User: Which surface does this nanobody cover on its target, a nucleotidyltransferase domain-containing protein from Bacteroidales?

Target: MKYGLSDIELNKLREFYARYEDIEEVILYGSRAKGNHKPFSDVDISLVGANLTRSRLNQIAFAIDDLLLPYQFDLSIFHKLTNMELVDHIRRVGISIFCKDCSQPPA

Starting binder: QLQLVETGGGLVKPGGSLRLSCVVSGFSVSAAFFAWVRQAPGKELEWVSTIFAPDGLIYYEDSVRGRFTISTDNAKNTLYLQMSSLKPEDTAVYYCARERFGPDGSVERFGPWGQGTQVTVSS

Advisor: It covers a largely helical patch, where the target's hydrophobic F78, M84, V87 and I90 lie beside charged D88 and R91, and extends onto a strand carrying E24, E25 and I27. Binder numbering is sequential rather than following an antibody scheme. All structures and binding effects here are computed, not measured.

User: The starting binder is the current lead. Should I expect the D104E candidate to bind worse?

Advisor: No, predicted binding is about the same. In the binder's CDR3 loop, D104 forms a salt bridge with target K2 and rests against Y3. The longer glutamate keeps the charge but finds no lasting partner, which suggests those contacts contribute little. D104 stays.

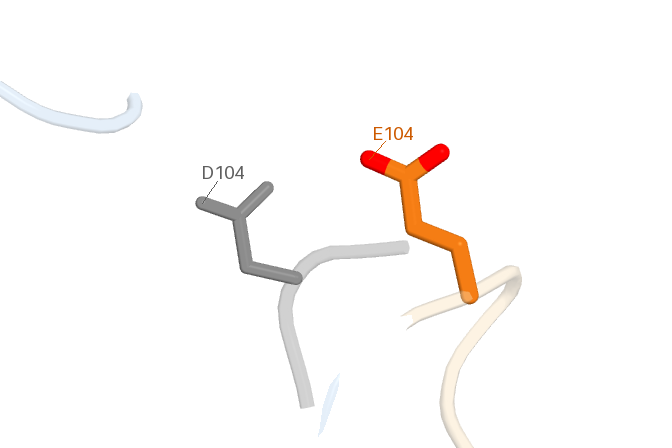
D104E with the old binder overlaid on the new pose, the old side chain gray and the new orange; no target residue, otherwise blue, is close enough to appear. Only one of the repeated predictions is pictured each time, with dashes for its possible hydrogen bonds; some don't hold up in repeat predictions, and the text doesn't count them.

User: Should I prioritize F33V when choosing binders to make?

Advisor: No, predicted binding falls sharply. F33 in CDR1 sits against target F78, V87 and R91. With valine, no reliable bound arrangement emerges, perhaps because the small side chain cannot span those residues.

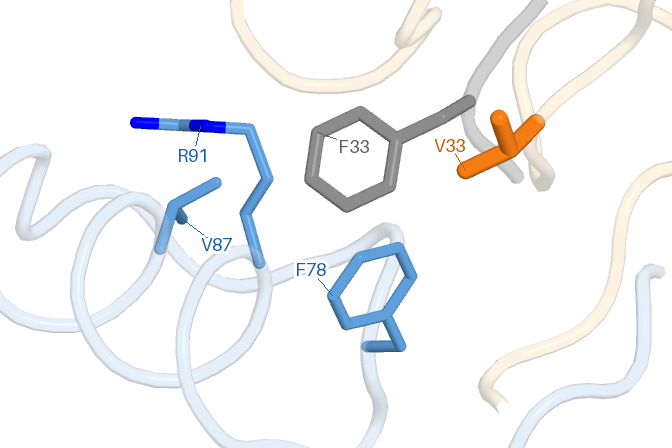
F33V with target F78, V87 and R91.

User: True or false: F33I strengthens predicted binding.

Advisor: False, it becomes far weaker. Isoleucine is larger than valine and still hydrophobic, yet the binder's placement is again uncertain. Hydrophobicity alone seems unable to replace a flat ring against target F78, V87 and R91.

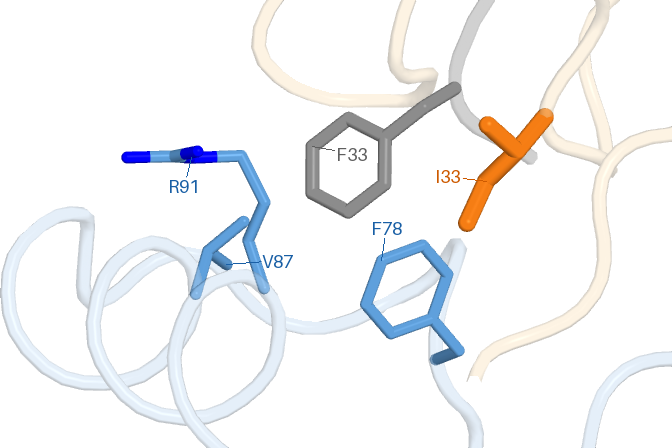
F33I with target F78, V87 and R91.

User: Does E99G leave the modelled affinity intact?

Advisor: No, it drops steeply. E99 in CDR3 forms a salt bridge with target R91. Glycine removes that side chain and loosens the backbone, and either change could explain why no dependable complex is predicted.

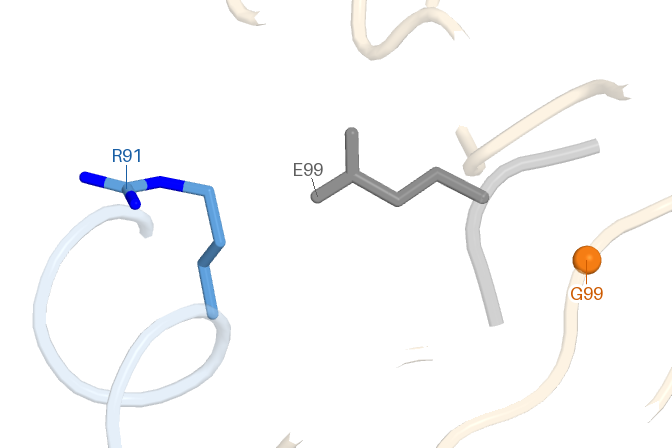
E99G with target R91.

User: Is the E99Q candidate expected to bind worse than the current lead?

Advisor: Yes, far worse, and it too lacks a convincing placement. Glutamine preserves glutamate's approximate size and can hydrogen-bond, but is neutral. That points to the negative charge facing target R91 as the important feature.

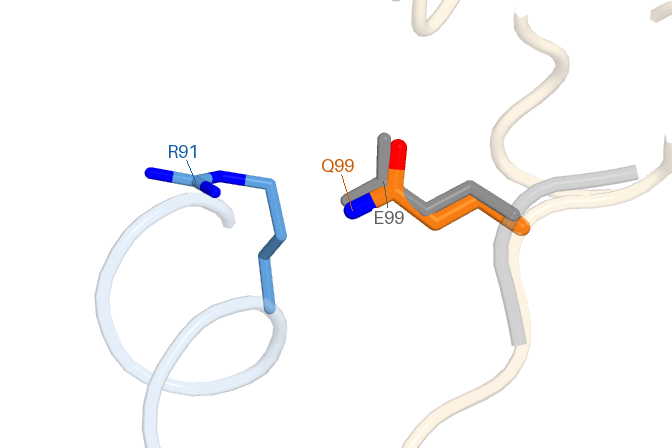
E99Q with target R91.

User: Does F101I deserve priority?

Advisor: No, predicted binding falls. F101 in CDR3 touches target I27, F78, I90 and G94. Isoleucine retains these contacts except F78, so it may give up the ring's reach without gaining anything in return.

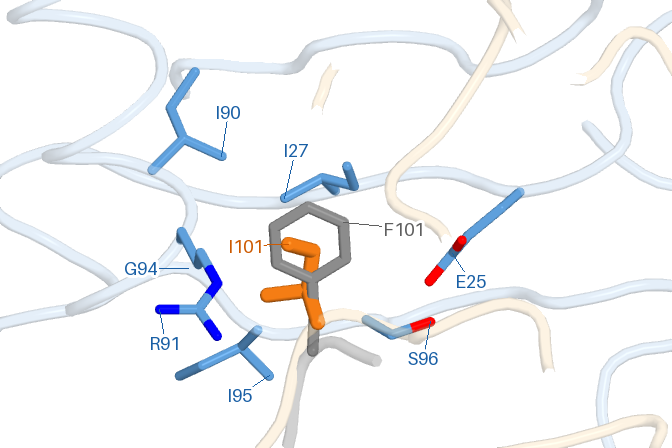
F101I with nearby target residues, including I27, I90 and G94.

User: True or false: E108L improves computed binding.

Advisor: False, it weakens. E108 in CDR3 has no stable target contact, and leucine only grazes target R91. Elsewhere, binder F101 trades target F78 for R91, the backbone of binder P103 gains a hydrogen bond to target Y3, and binder R109 no longer sits near the like-charged R91. The loop seems to shift, but some changes look helpful, so the contacts do not clearly explain the decline.

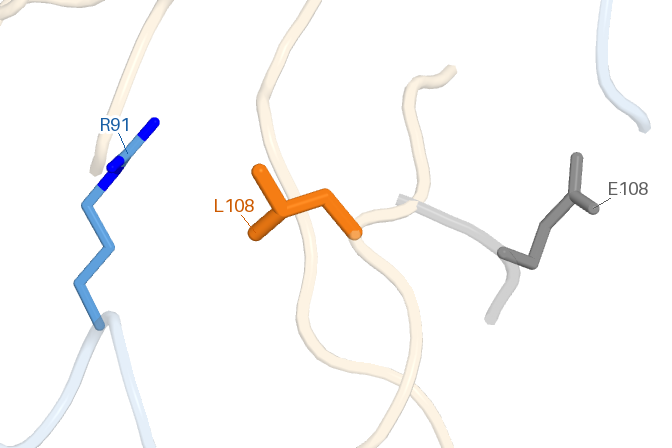
E108L with target R91, the old binder overlaid on the new pose.

User: Is affinity predicted to survive F27Y?

Advisor: No, it drops. F27 in CDR1 lies against target E24. Tyrosine keeps that contact, adds a hydrogen bond to E24 and reaches target A50. These gains leave the result unexplained, though taking a hydroxyl out of water can cost more than a new bond repays.

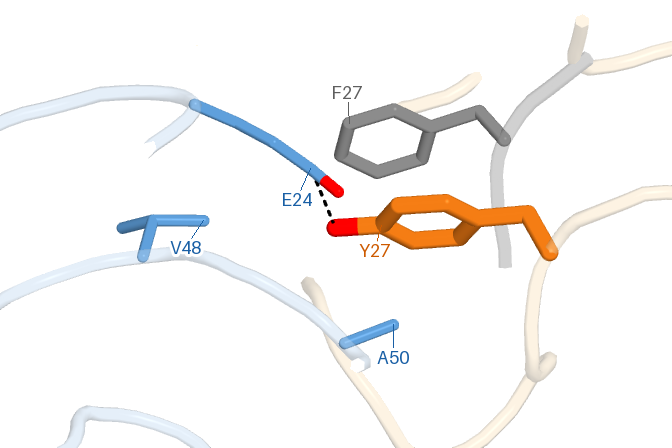
F27Y with target E24, V48 and A50.

User: Should I expect F33Y to bind worse than the current lead?

Advisor: Yes, far worse, with no trustworthy bound structure. The aromatic ring remains, so the site formed by target F78, V87 and R91 may lack room or a suitable partner for the added hydroxyl.

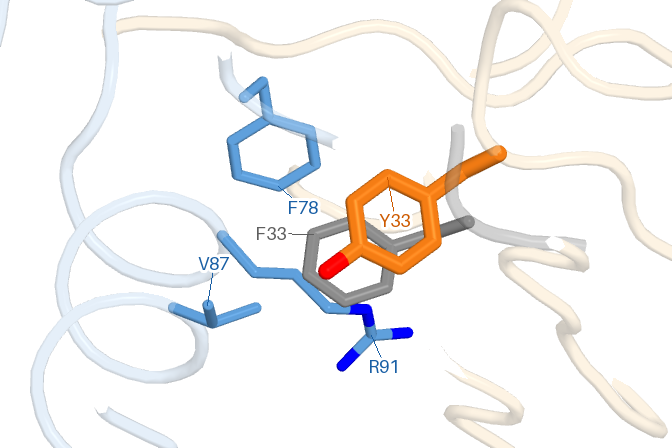
F33Y with target F78, V87 and R91.

User: Should F33R be high on my list?

Advisor: No, predicted binding falls sharply, and the binder has no clear position on the target. Arginine would bring a positive charge beside target R91 and hydrophobic F78 and V87, probably a poor match for both kinds of neighbour.

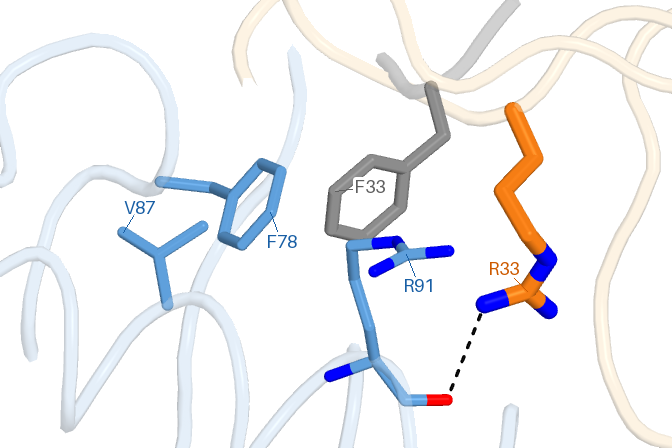
F33R with target F78, V87 and R91.

User: True or false: F101P strengthens predicted binding.

Advisor: True, it improves, and this candidate becomes the current lead. Proline keeps target I27, I90 and G94, loses F78 and gains R91. Next door, binder G102 gains a backbone-to-backbone hydrogen bond with target R91. Isoleucine also lost F78, so proline's advantage may come from restricting the loop to a shape that suits this bond.

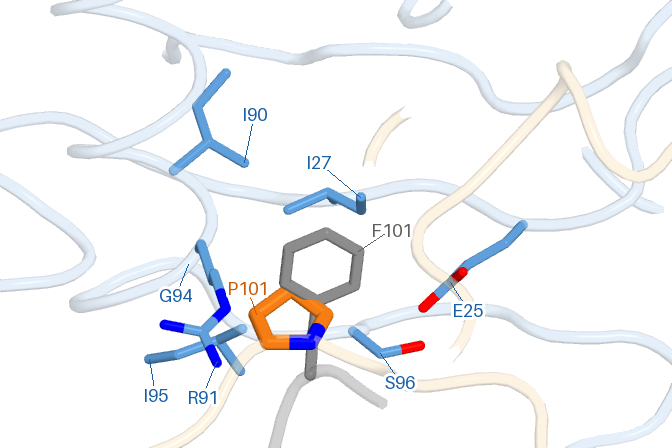
F101P with nearby target residues, including I27, I90, R91 and G94.

User: With P101 in place, does F33V leave computed affinity intact?

Advisor: No, it again drops steeply, leaving no reliable complex. The altered CDR3 apparently cannot compensate for removing the ring from target F78, V87 and R91.

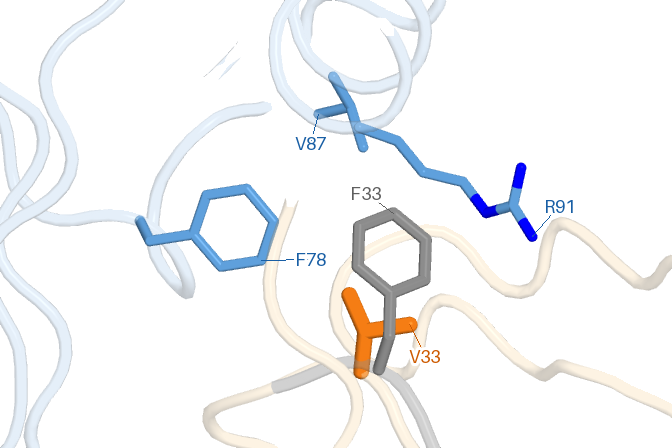
F33V in the P101 binder, with target F78, V87 and R91.

User: Is A31I expected to bind worse than the current lead?

Advisor: No, it is predicted to bind better, and it is carried forward with F101P. A31 in CDR1 touches only target A50, whereas isoleucine also reaches V48, G49 and H79. The larger nonpolar side chain probably fills space that alanine leaves open.

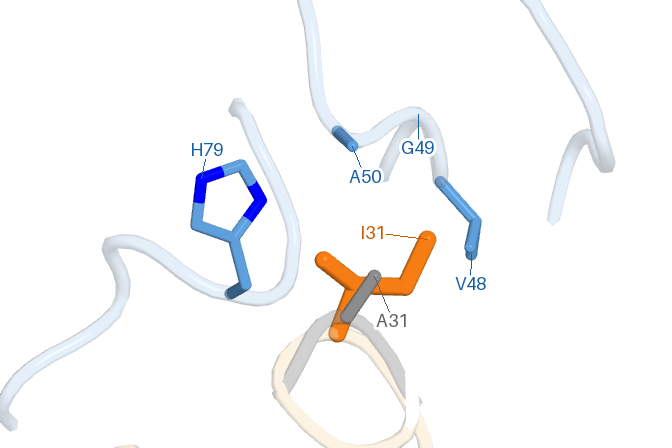
A31I with target V48, G49, A50 and H79.

User: Should I prioritize D55I?

Advisor: Yes, predicted binding rises. In the current lead, D55 in CDR2 contacts only target M84. Isoleucine lies against T82, M84 and V87, and binder T50 gains a hydrogen bond to target R91. A nonpolar side chain plausibly suits methionine and valine better than a carboxylate, which prefers water. The current lead is now A31I+D55I+F101P.

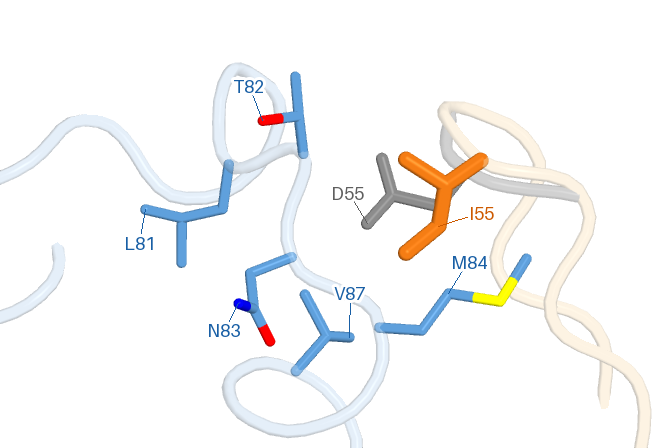
D55I with nearby target residues, including T82, M84 and V87.

User: True or false: the reverse mutation P101F strengthens modelled binding.

Advisor: False, it is essentially unchanged. Phenylalanine gives up contact with target R91 but reaches F78 and I95, while binder T50 and G102 lose their hydrogen bonds to R91. Broader packing may offset those losses, so proline's earlier advantage seems to depend on the surrounding sequence. P101 stays.

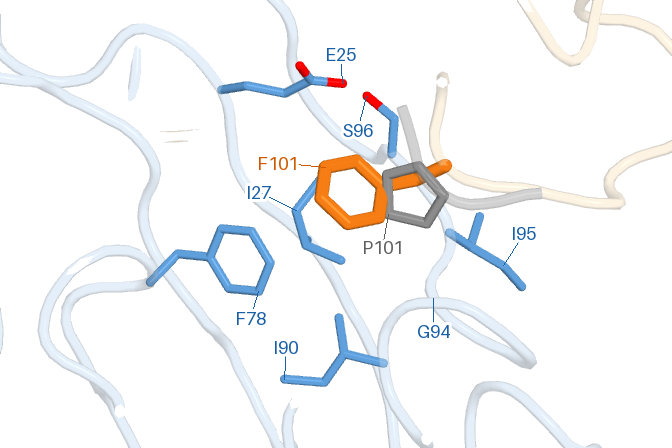
P101F with nearby target residues, including I27, F78, I90 and I95.

User: Does L57H preserve predicted affinity?

Advisor: Yes, it is about the same. L57 in CDR2 rests on target V87 and D88, while histidine touches M84 and hydrogen-bonds to D88. This looks like an even exchange of nonpolar for polar contact, and the current lead keeps leucine.

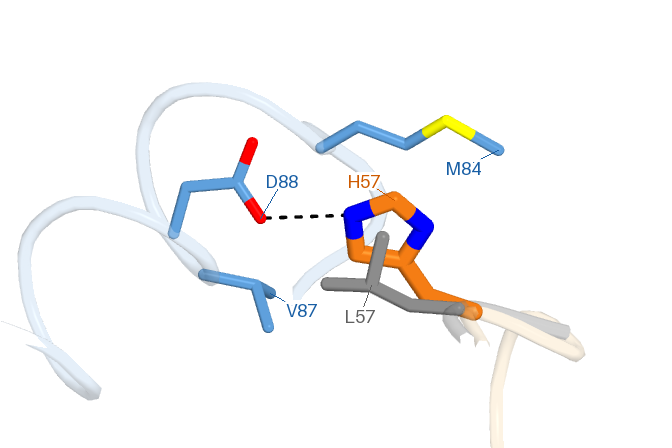
L57H with target M84, V87 and D88.

User: Would you expect G102S to bind worse than the current lead?

Advisor: No, about the same. This CDR3 position bonds to the backbone of target R91 through its own backbone, which serine can do too. Binder R98 adds packing against target E25, and binder P103 against target I95, without evident benefit. G102 stays.

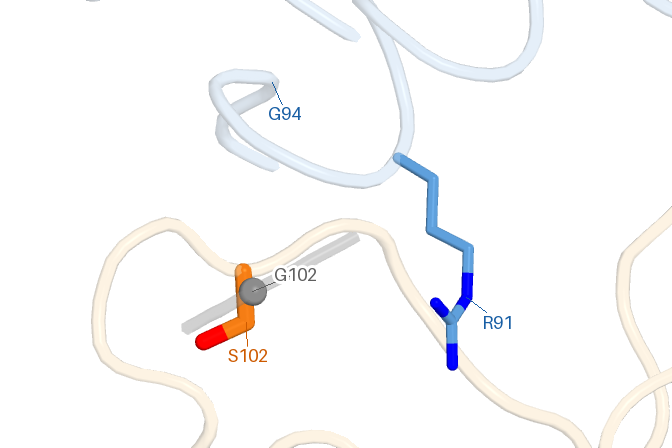
G102S with target R91 and G94.

User: Is F52M a mutation to prioritize?

Advisor: No, predicted binding falls. F52 in CDR2 sits against target F78 and V87, and methionine keeps F78 but exchanges V87 for H79. Binder I55 gains target N83, while binder P54 loses target H79. A flexible chain probably covers this hydrophobic patch less well than a rigid ring.

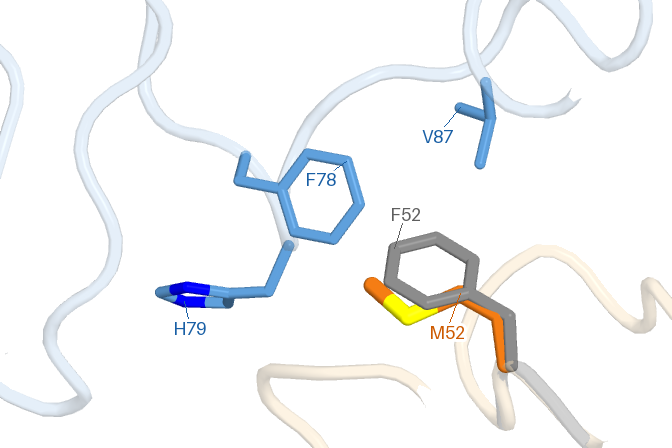
F52M with target F78, H79 and V87.

User: True or false: V107I strengthens computed binding.

Advisor: False, it is essentially unchanged. V107 in CDR3 only brushes target P105, and isoleucine makes no persistent contact. Binder L57 also loses its contact with target D88, at no apparent cost. Position 107 seems peripheral, and valine stays.

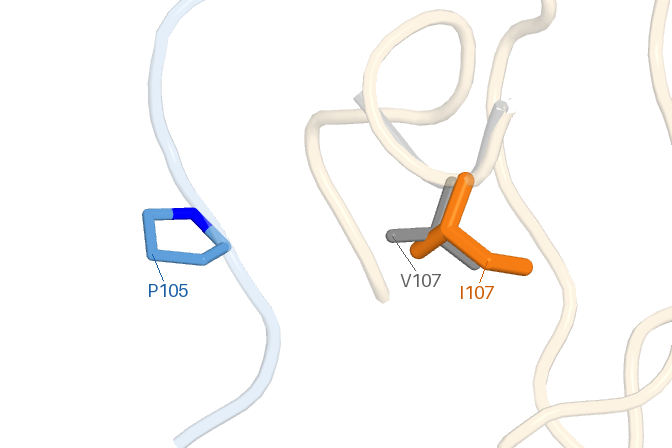
V107I with target P105.

User: Which design comes out best overall?

Advisor: A31I+D55I+F101P, which is predicted to bind far better than the starting binder and has a confidently modelled interface.

Final sequence: QLQLVETGGGLVKPGGSLRLSCVVSGFSVSIAFFAWVRQAPGKELEWVSTIFAPIGLIYYEDSVRGRFTISTDNAKNTLYLQMSSLKPEDTAVYYCARERPGPDGSVERFGPWGQGTQVTVSS

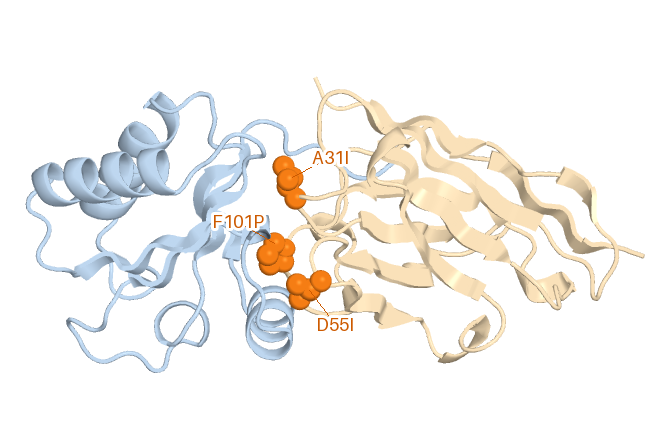
The whole final complex, with the target pale blue, the binder pale orange and side chains that differ from the start as orange spheres.

User: What does this target want from a binder?

Advisor: The predictions favor phenylalanine at binder positions 33 and 52, against target F78 and V87, and a negative charge at binder position 99, facing target R91. Binder T50, Y59, P101 and the G102 backbone also surround that arginine. Nearby, they favor hydrophobic bulk, with isoleucine at position 31 reaching target V48 and H79, and at position 55 reaching target M84 and V87. At binder position 101, proline and phenylalanine do about equally well once those isoleucines are present.

The substitutions tried at binder positions 57, 102, 104 and 107 make little predicted difference. The predictions argue most strongly against making F33 smaller, hydroxylated or positively charged, and against removing the charge of E99. They also disfavor F27Y, F52M, F101I and E108L, so neither an extra hydrogen bond nor added hydrophobicity is a gain by itself: the side chain has to suit the surface it faces.